Interviewer: The target is a DUF2281 domain-containing protein from Dyella, possibly just one domain of it: MDQDALYTKAVRLREILNDLSPSSEAAQTLLAAIGPLLERAISREVSAPLERHMPGGHMVWVEESLRDFPELEEAYAQFQNEILGGR

The starting binder is a nanobody, numbered sequentially along its chain: QVQLVESGGGLVQAGGSLRLSCAASGRTSSIDLMGWFRQAPGKERESVAAIDVDDGSAHYADSVKGRFTISRDNSKNTVYLQMNSLKPEDTAVYYCAARSRDNTGGVRSADYWGQGTQVTVSS

The predicted pose of the binder on its target:
């Protein structure tokens, strides 16, 4: 897990979720679920790879409306791969 | 190696109910998500419901909200799909799927799939 990469990916994901939340209830719900983890990553407070899967994973797995936002799905996948690295 | 076996499919009249079961066996300790997908003839496979195996949180496709409930047993190795108020549009093969915490595929990928169980809803 690379702290600089984790920071960059967390900032990107937060930006996309913030941009989409005014017009997407699914994006709002996902941001509520994962936001605290994003803030910890941005503050460099995640000292080891995540022990459990990411918040909201079951939602992203099923929520069809998020398919309308491929940049969000990509940013989520990049952050997920980084924070679960070394596991 | 994880194996998923579905059961509980069948023929039911519209308005009826069915309960599907999916039993996971093998090296299940890394499984974090389990869920149900379905495929009707001539259509693409679509998501139905998913459950976080550890905390039991559930999420549903819009087309089944309020009618279907996903749950798990105490061992976390078996999940259920309670299907109420069934409609002819629910007719499909229902697949159980599971995802490992170590999955590196796309956010909608699954590591394991069952063989499917047919659900047929007549009018």
């Amino acid at each position: 897990m690379d702290q600089d990469a984790l920071y960059t990916k967390a900032v990107r994901l937060r930006e996309i979720l913030n941009d989409l939340s005014p017009s997407s209830e699914a994006a709002q719900t996902l941001l509520a679920a994962i936001g605290p983890l994003l803030e910890r990553a941005i503050s460099r407070e995640v000292s080891a790879p995540l022990e459990r899967h990411m918040p909201g994973g079951h939602m992203v797995w099923v929520e069809e409306s998020l398919r309308d936002f491929p940049e969000l799905e990509e940013a989520y996948a990049q952050f997920q791969n980084e924070i679960l690295g070394g596991r | 190696q994880v194996q998923l076996v579905e059961s509980g499919g069948g023929l039911v009249q519209a308005g009826g109910s069915l309960r599907l079961s999916c039993a996971a066996s093998g090296r299940t300790s890394s499984i974090d998500l389990m869920g149900w997908f379905r495929q009707a003839p001539g259509k693409e496979r679509e998501s139905v419901a998913a459950i976080d195996v550890d905390d039991g949180s559930a999420h549903y496709a819009d087309s089944v909200k309020g009618r279907f409930t996903i749950s798990r047993d105490n061992s976390k190795n078996t999940v259920y799909l309670q299907m109420n108020s069934l409609k002819p549009e629910d007719t499909a093969v229902y697949y159980c799927a599971a995802r490992s915490r170590d999955n590196t595929g796309g956010v909608r990928s699954a590591d394991y799939w069952g063989q499917g169980t047919q659900v047929t809803v007549s009018s």

Designer: Every structure and change in binding here is a prediction rather than a measurement.

Interviewer: In the binder's CDR2, A58 grazes target H58, while H59 rests against target M59 and V62 and hydrogen-bonds to E63. Do A58H and H59L reduce affinity?

Designer: Yes, predicted affinity falls, and no reliable pose emerges. Leucine cannot keep that hydrogen bond, but either swap could be responsible. The start remains our reference, the best design so far.

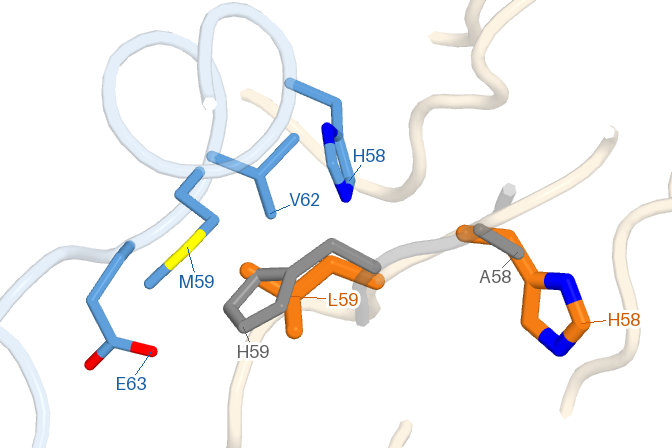
Binder swaps A58H and H59L near target H58, M59, V62 and E63, with old side chains gray, new ones orange and target residues blue. In every panel, a dashed line is a polar contact in that particular model; a bond that most other predictions lack is treated as absent in the text.

Interviewer: A110 in CDR3 just brushes target W61. Say whether A110M raises binding.

Designer: It doesn't; predicted binding drops sharply, without a dependable pose. Methionine may be too long for the space beside the tryptophan.

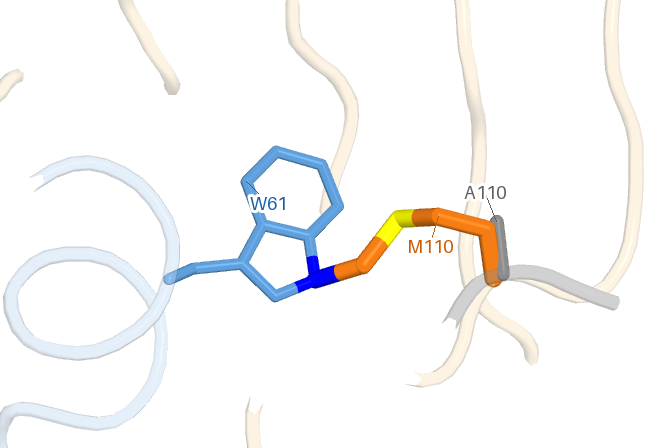
A110M beside target W61.

Interviewer: Binder I51 and A110 graze target H58 and W61 respectively, and R101 contacts target R52 and hydrogen-bonds to E51's backbone. Are I51W, R101P and A110G worth trying?

Designer: Probably not; a steep fall is predicted, and the pose is unresolved. Added bulk, a lost hydrogen bond or altered loop flexibility could each contribute.

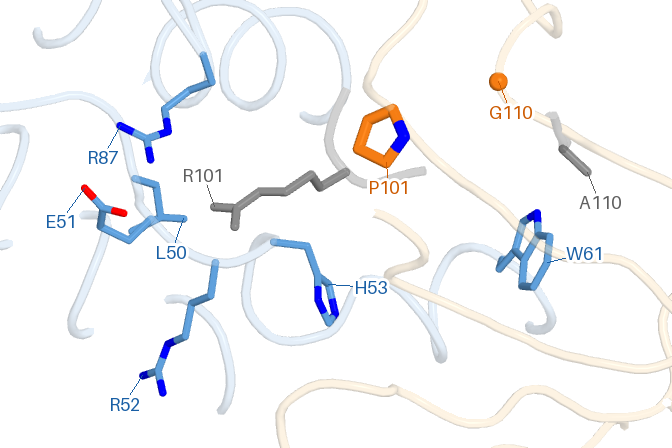
R101P and A110G on the earlier pose, near target E51, R52 and W61.

Interviewer: L33 in CDR1 lies against target H53, G57, H58 and W61. Suppose L33S were present. Would the binder be poorer?

Designer: No, it's predicted to be better, and becomes the reference. Serine keeps only the W61 contact, while binder D52 and S57 now engage target H58. The smaller residue may let CDR2 settle closer.

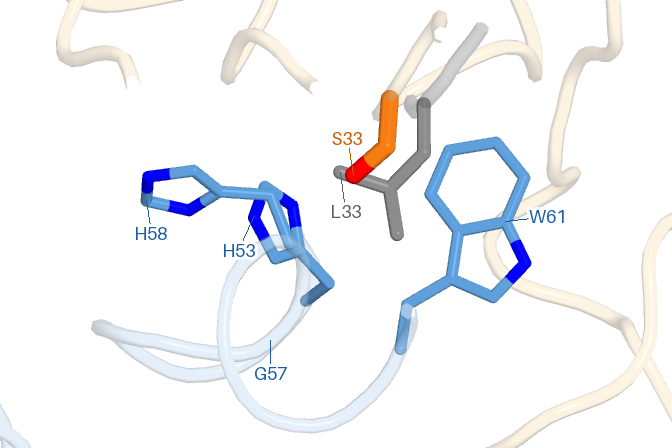
L33S among target H53, G57, H58 and W61.

Interviewer: V107 in CDR3 touches target V60, E73, Y76 and A77. Is V107F an improvement or a regression?

Designer: A predicted regression. The ring reaches target L66 and L72, but binder S47 and R108 lose hydrogen bonds to the backbone of target V62 and E63. Accommodating it may disturb neighbouring contacts in this variant.

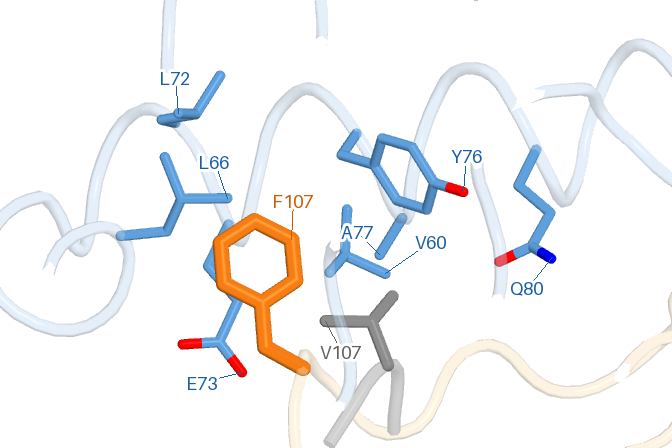
V107F among target V60, L66, L72, E73 and Y76.

Interviewer: Binder D32 hydrogen-bonds to target H53, and R101 to the backbone of target L50 and E51. Does combining D32Y and R101I with V107F reduce affinity?

Designer: No, predicted affinity rises, and all three enter the reference. Y32 lies against target H53 and G57, I101 against R52, and F107 again reaches L66 and L72. Isoleucine also removes a positive charge near target R52, which may help. Since V107F alone did worse, its partners seem to matter, though I can't separate them.

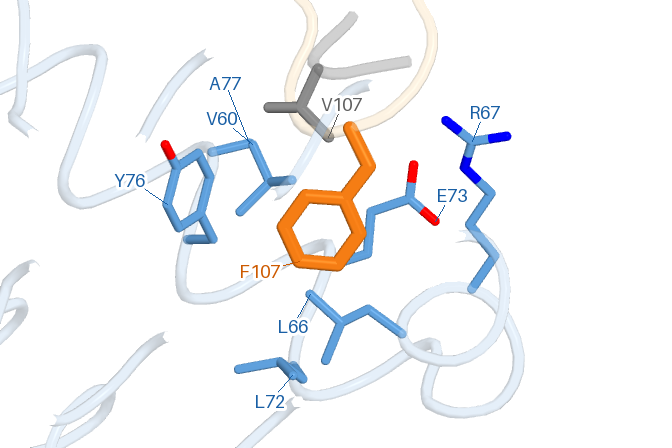
V107F with target V60, L66, R67, L72, E73 and Y76.

Interviewer: Binder A110 now sits against target W61. Say whether A110V raises binding.

Designer: It doesn't; the prediction is lower. Valine keeps that contact, but binder S47 and N103 lose backbone hydrogen bonds to target E64 and Q80. As with methionine, space seems limited.

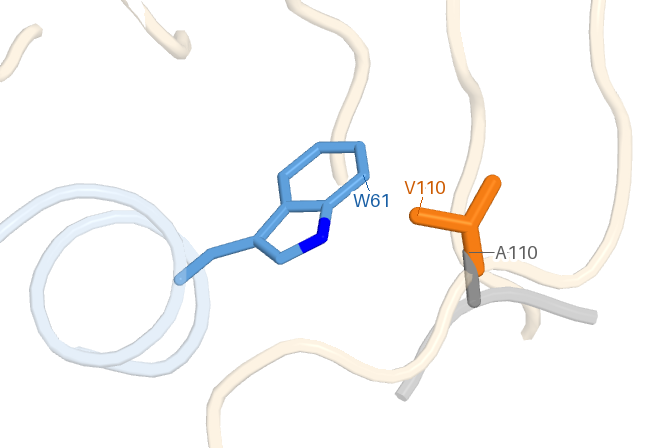
A110V beside target W61.

Interviewer: Binder D52 contacts target H58, and S100 skims target H53. Are D52E and S100G worthwhile?

Designer: Probably not; predicted binding plunges, leaving no trustworthy pose. The longer acid might fit badly, or glycine might loosen CDR3.

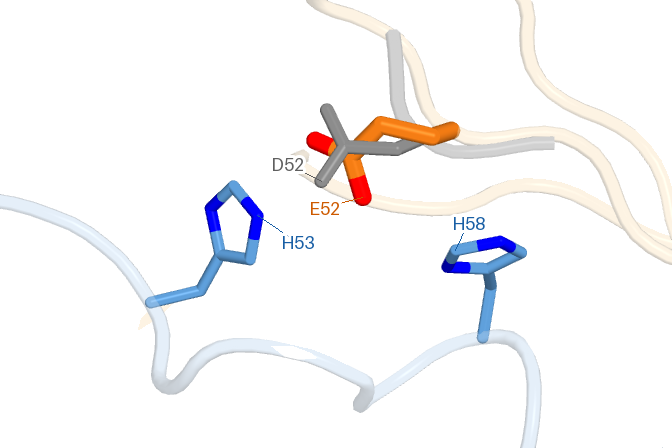
D52E near target H53 and H58.

Interviewer: Binder S29's backbone hydrogen-bonds to target R52. R99 touches target W61 and bonds to G57's backbone, and G105 grazes target Q80. Would S29Y, R99H and G105Y make a poorer binder?

Designer: No, about as good in the prediction, so the reference stays. Y29 keeps the backbone bond, H99 hydrogen-bonds to target W61, and Y105 to target E74. Lost bonds to target Q80 and R87 may offset those gains.

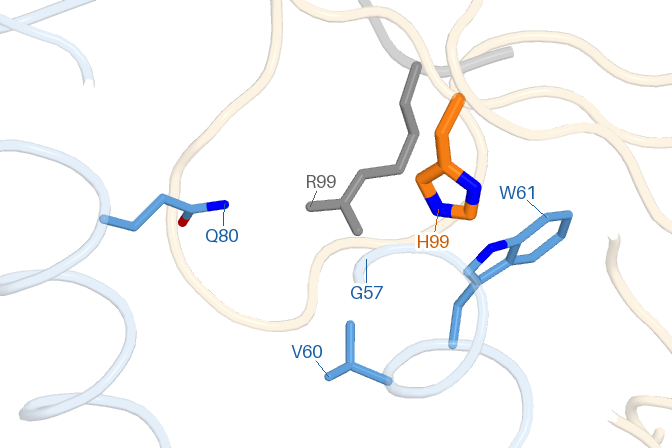
R99H near target G57, V60, W61 and Q80.

Interviewer: In CDR3, N103 makes backbone hydrogen bonds to target H53 and Q80, and S109 makes one to W61. T104 skims the target around N81. Improvement or regression for N103A, T104H and S109W?

Designer: A large predicted regression, with no credible pose. Two bulkier residues might reshape the loop, but no single swap can be blamed.

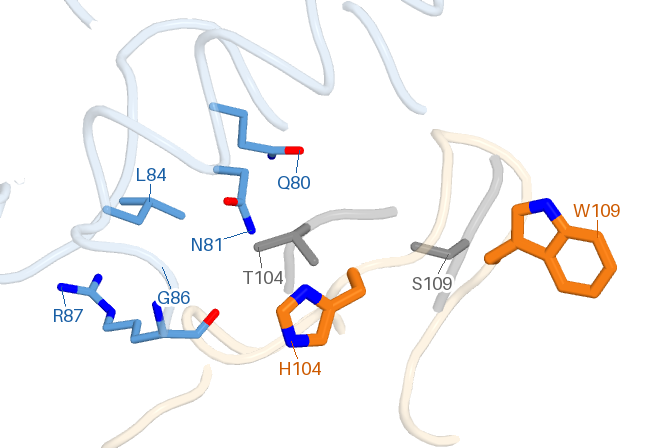
T104H and S109W on the earlier pose, near target Q80, N81, L84 and R87.

Interviewer: Binder F107 covers target V60, L66, L72, E73 and Y76. Does reverting it with F107V reduce affinity?

Designer: Yes, modelled affinity decreases. The pose shifts, leaving valine by target Q78 and N81. Valine did better before Y32 and I101 arrived, but alongside them the ring seems to anchor the loop. A residue's value can depend on the rest of the binder.

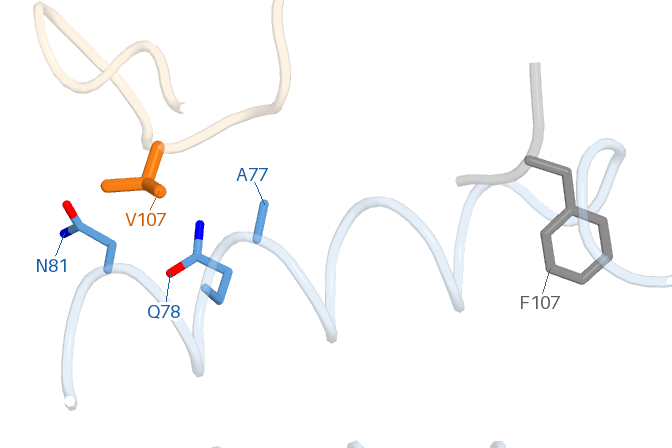
F107V near target A77, Q78 and N81, with the old binder laid onto the new pose.

Interviewer: Binder A50 meets target H58 and W61, while S100 lightly touches target H53. Say whether A50V with S100Q raises binding.

Designer: It doesn't; computed binding is much weaker. V50 adds target V62, but Q100 finds no lasting partner, and binder H59 loses its hydrogen bond to target E63. Crowding is plausible, though either swap could be the cause.

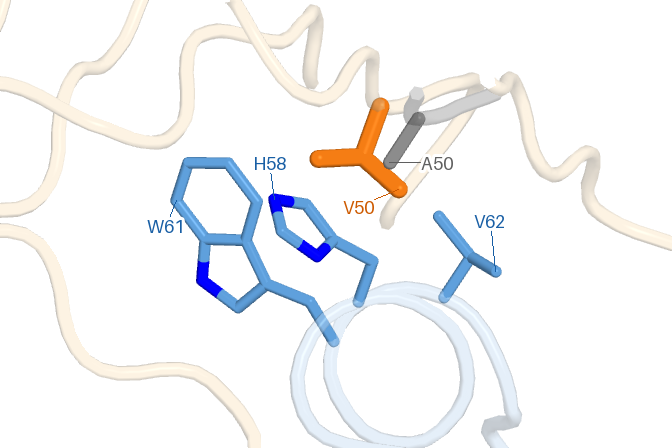
A50V against target H58, W61 and V62.

Interviewer: Binder G35 grazes target W61, the residue S109's backbone bonds to. Are G35D and S109I worth it?

Designer: Probably not; a large loss is expected, and the pose is uncertain. Burying an acid beside tryptophan could be costly, as could a branched side chain in the loop.

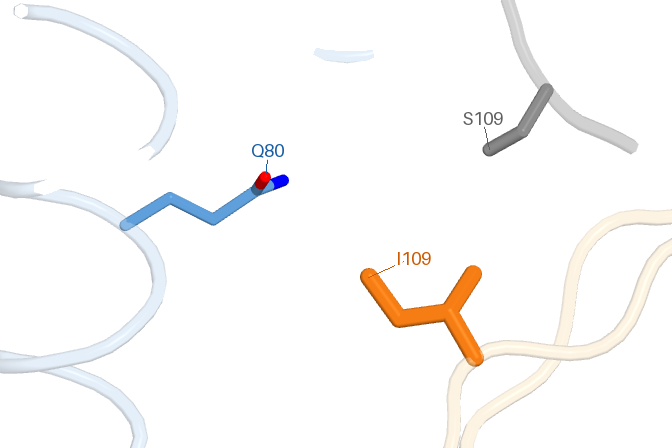
S109I on the earlier pose, with target Q80.

Interviewer: Binder R108 forms a salt bridge with target E73 but lies against the like-charged R67. Would R108E make the binder poorer?

Designer: No, predicted binding holds level, and the reference is unchanged. Glutamate pairs with target R67 and sits near E73, apparently trading one attraction and repulsion for another.

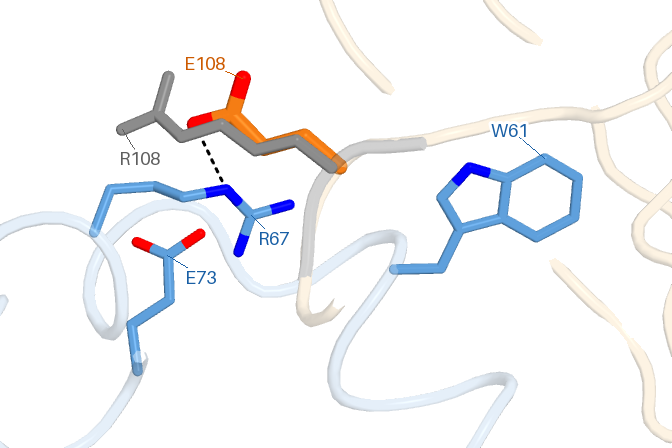
R108E near target W61, R67 and E73.

Interviewer: Back to binder F107, in its patch around target V60, L66 and L72. Is F107Y an improvement or a regression?

Designer: A severe predicted regression. The pose moves, and tyrosine ends up against target Q78. Its hydroxyl probably suits that greasy patch poorly.

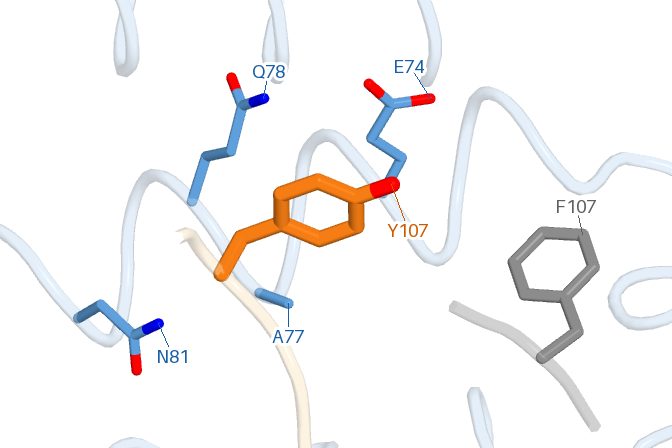
F107Y near target E74, A77, Q78 and N81, with the old binder laid onto the new pose.

Interviewer: Binder R108 still sits between target R67 and E73, and S109 bonds to W61 through its backbone. Does R108E together with S109E reduce affinity?

Designer: No, predicted affinity increases, and both join the reference. E108 pairs with target R67, while binder Y32 and S33 gain hydrogen bonds to target G57 and W61. R108E alone was neutral, which points to S109E or the pairing. E109 hardly contacts W61, so its own contacts don't explain the gain.

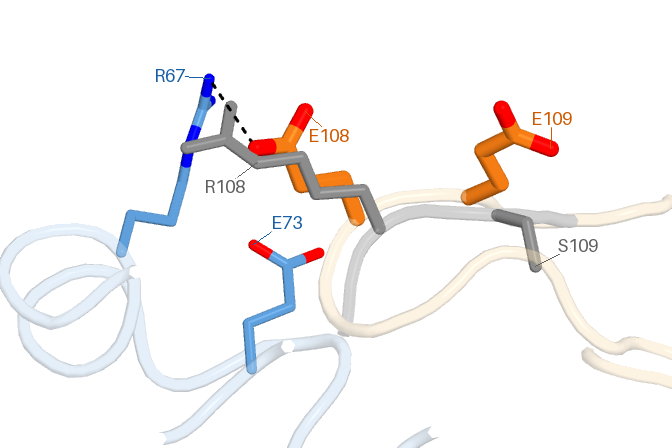
R108E and S109E with target R67 and E73.

Interviewer: Binder S29's backbone bonds to target R52, which I101 also touches. Y32 covers target H53 and hydrogen-bonds to G57's backbone. Say whether S29N, Y32L and I101V raise binding.

Designer: They don't; predicted binding falls a long way. N29 keeps the backbone bond, but L32 loses target G57 and V101 only skims the surface. The two smaller side chains may leave gaps, though none of these swaps is tested alone.

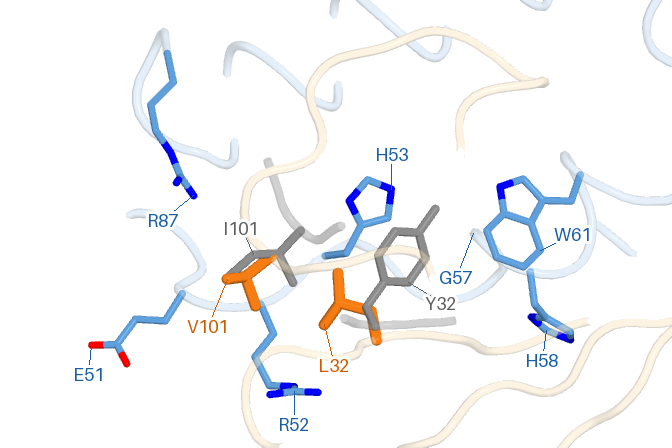
Y32L and I101V near target E51, R52, H53, G57 and R87.

Interviewer: Binder G105 has no persistent target contact, and A110 rests on target W61. Are G105F and A110V worth making?

Designer: Probably not; predicted binding is far lower. F105 reaches target Q80, N81 and R87, and V110 keeps W61, but binder Y32 loses target G57. A110V was already unfavourable in an earlier reference, so phenylalanine's share is unclear.

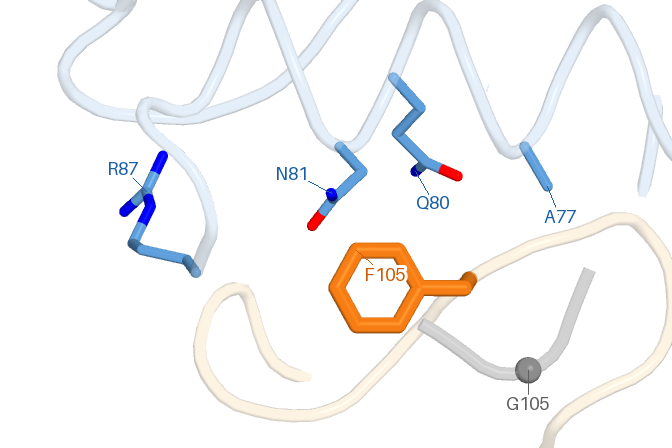
G105F near target A77, Q80, N81 and R87.

Interviewer: Which design comes out best?

Designer: The one carrying D32Y, L33S, R101I, V107F, R108E and S109E. It is predicted to bind far better than the start, with moderate confidence in its interface: QVQLVESGGGLVQAGGSLRLSCAASGRTSSIYSMGWFRQAPGKERESVAAIDVDDGSAHYADSVKGRFTISRDNSKNTVYLQMNSLKPEDTAVYYCAARSIDNTGGFEEADYWGQGTQVTVSS

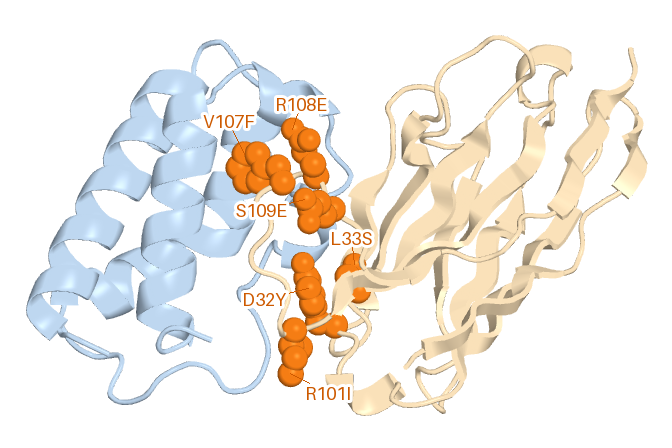
The final complex, with the target pale blue, the binder pale orange and side chains changed from the start as orange spheres.

Interviewer: What does this target want from a binder?

Designer: The predictions favor a close fit around target W61, supplied by binder S33, F37, A50, A97, R99 and A110, with small side chains at 33 and 110. Binder S47 and H59 add hydrogen bonds along target V62 to E64.

They also favor tyrosine at binder 32 against target H53 and G57, and isoleucine at 101 against R52. With those present, the hydrophobic patch of target V60, L66, L72 and Y76 prefers phenylalanine at 107. Either charge serves at 108, and glutamates at both 108 and 109 do better than arginine and serine.

Avoid enlarging binder 110 or adding a hydroxyl at 107. Be wary of bulky hydrophobic residues at 109 too, although those appear only in combined swaps.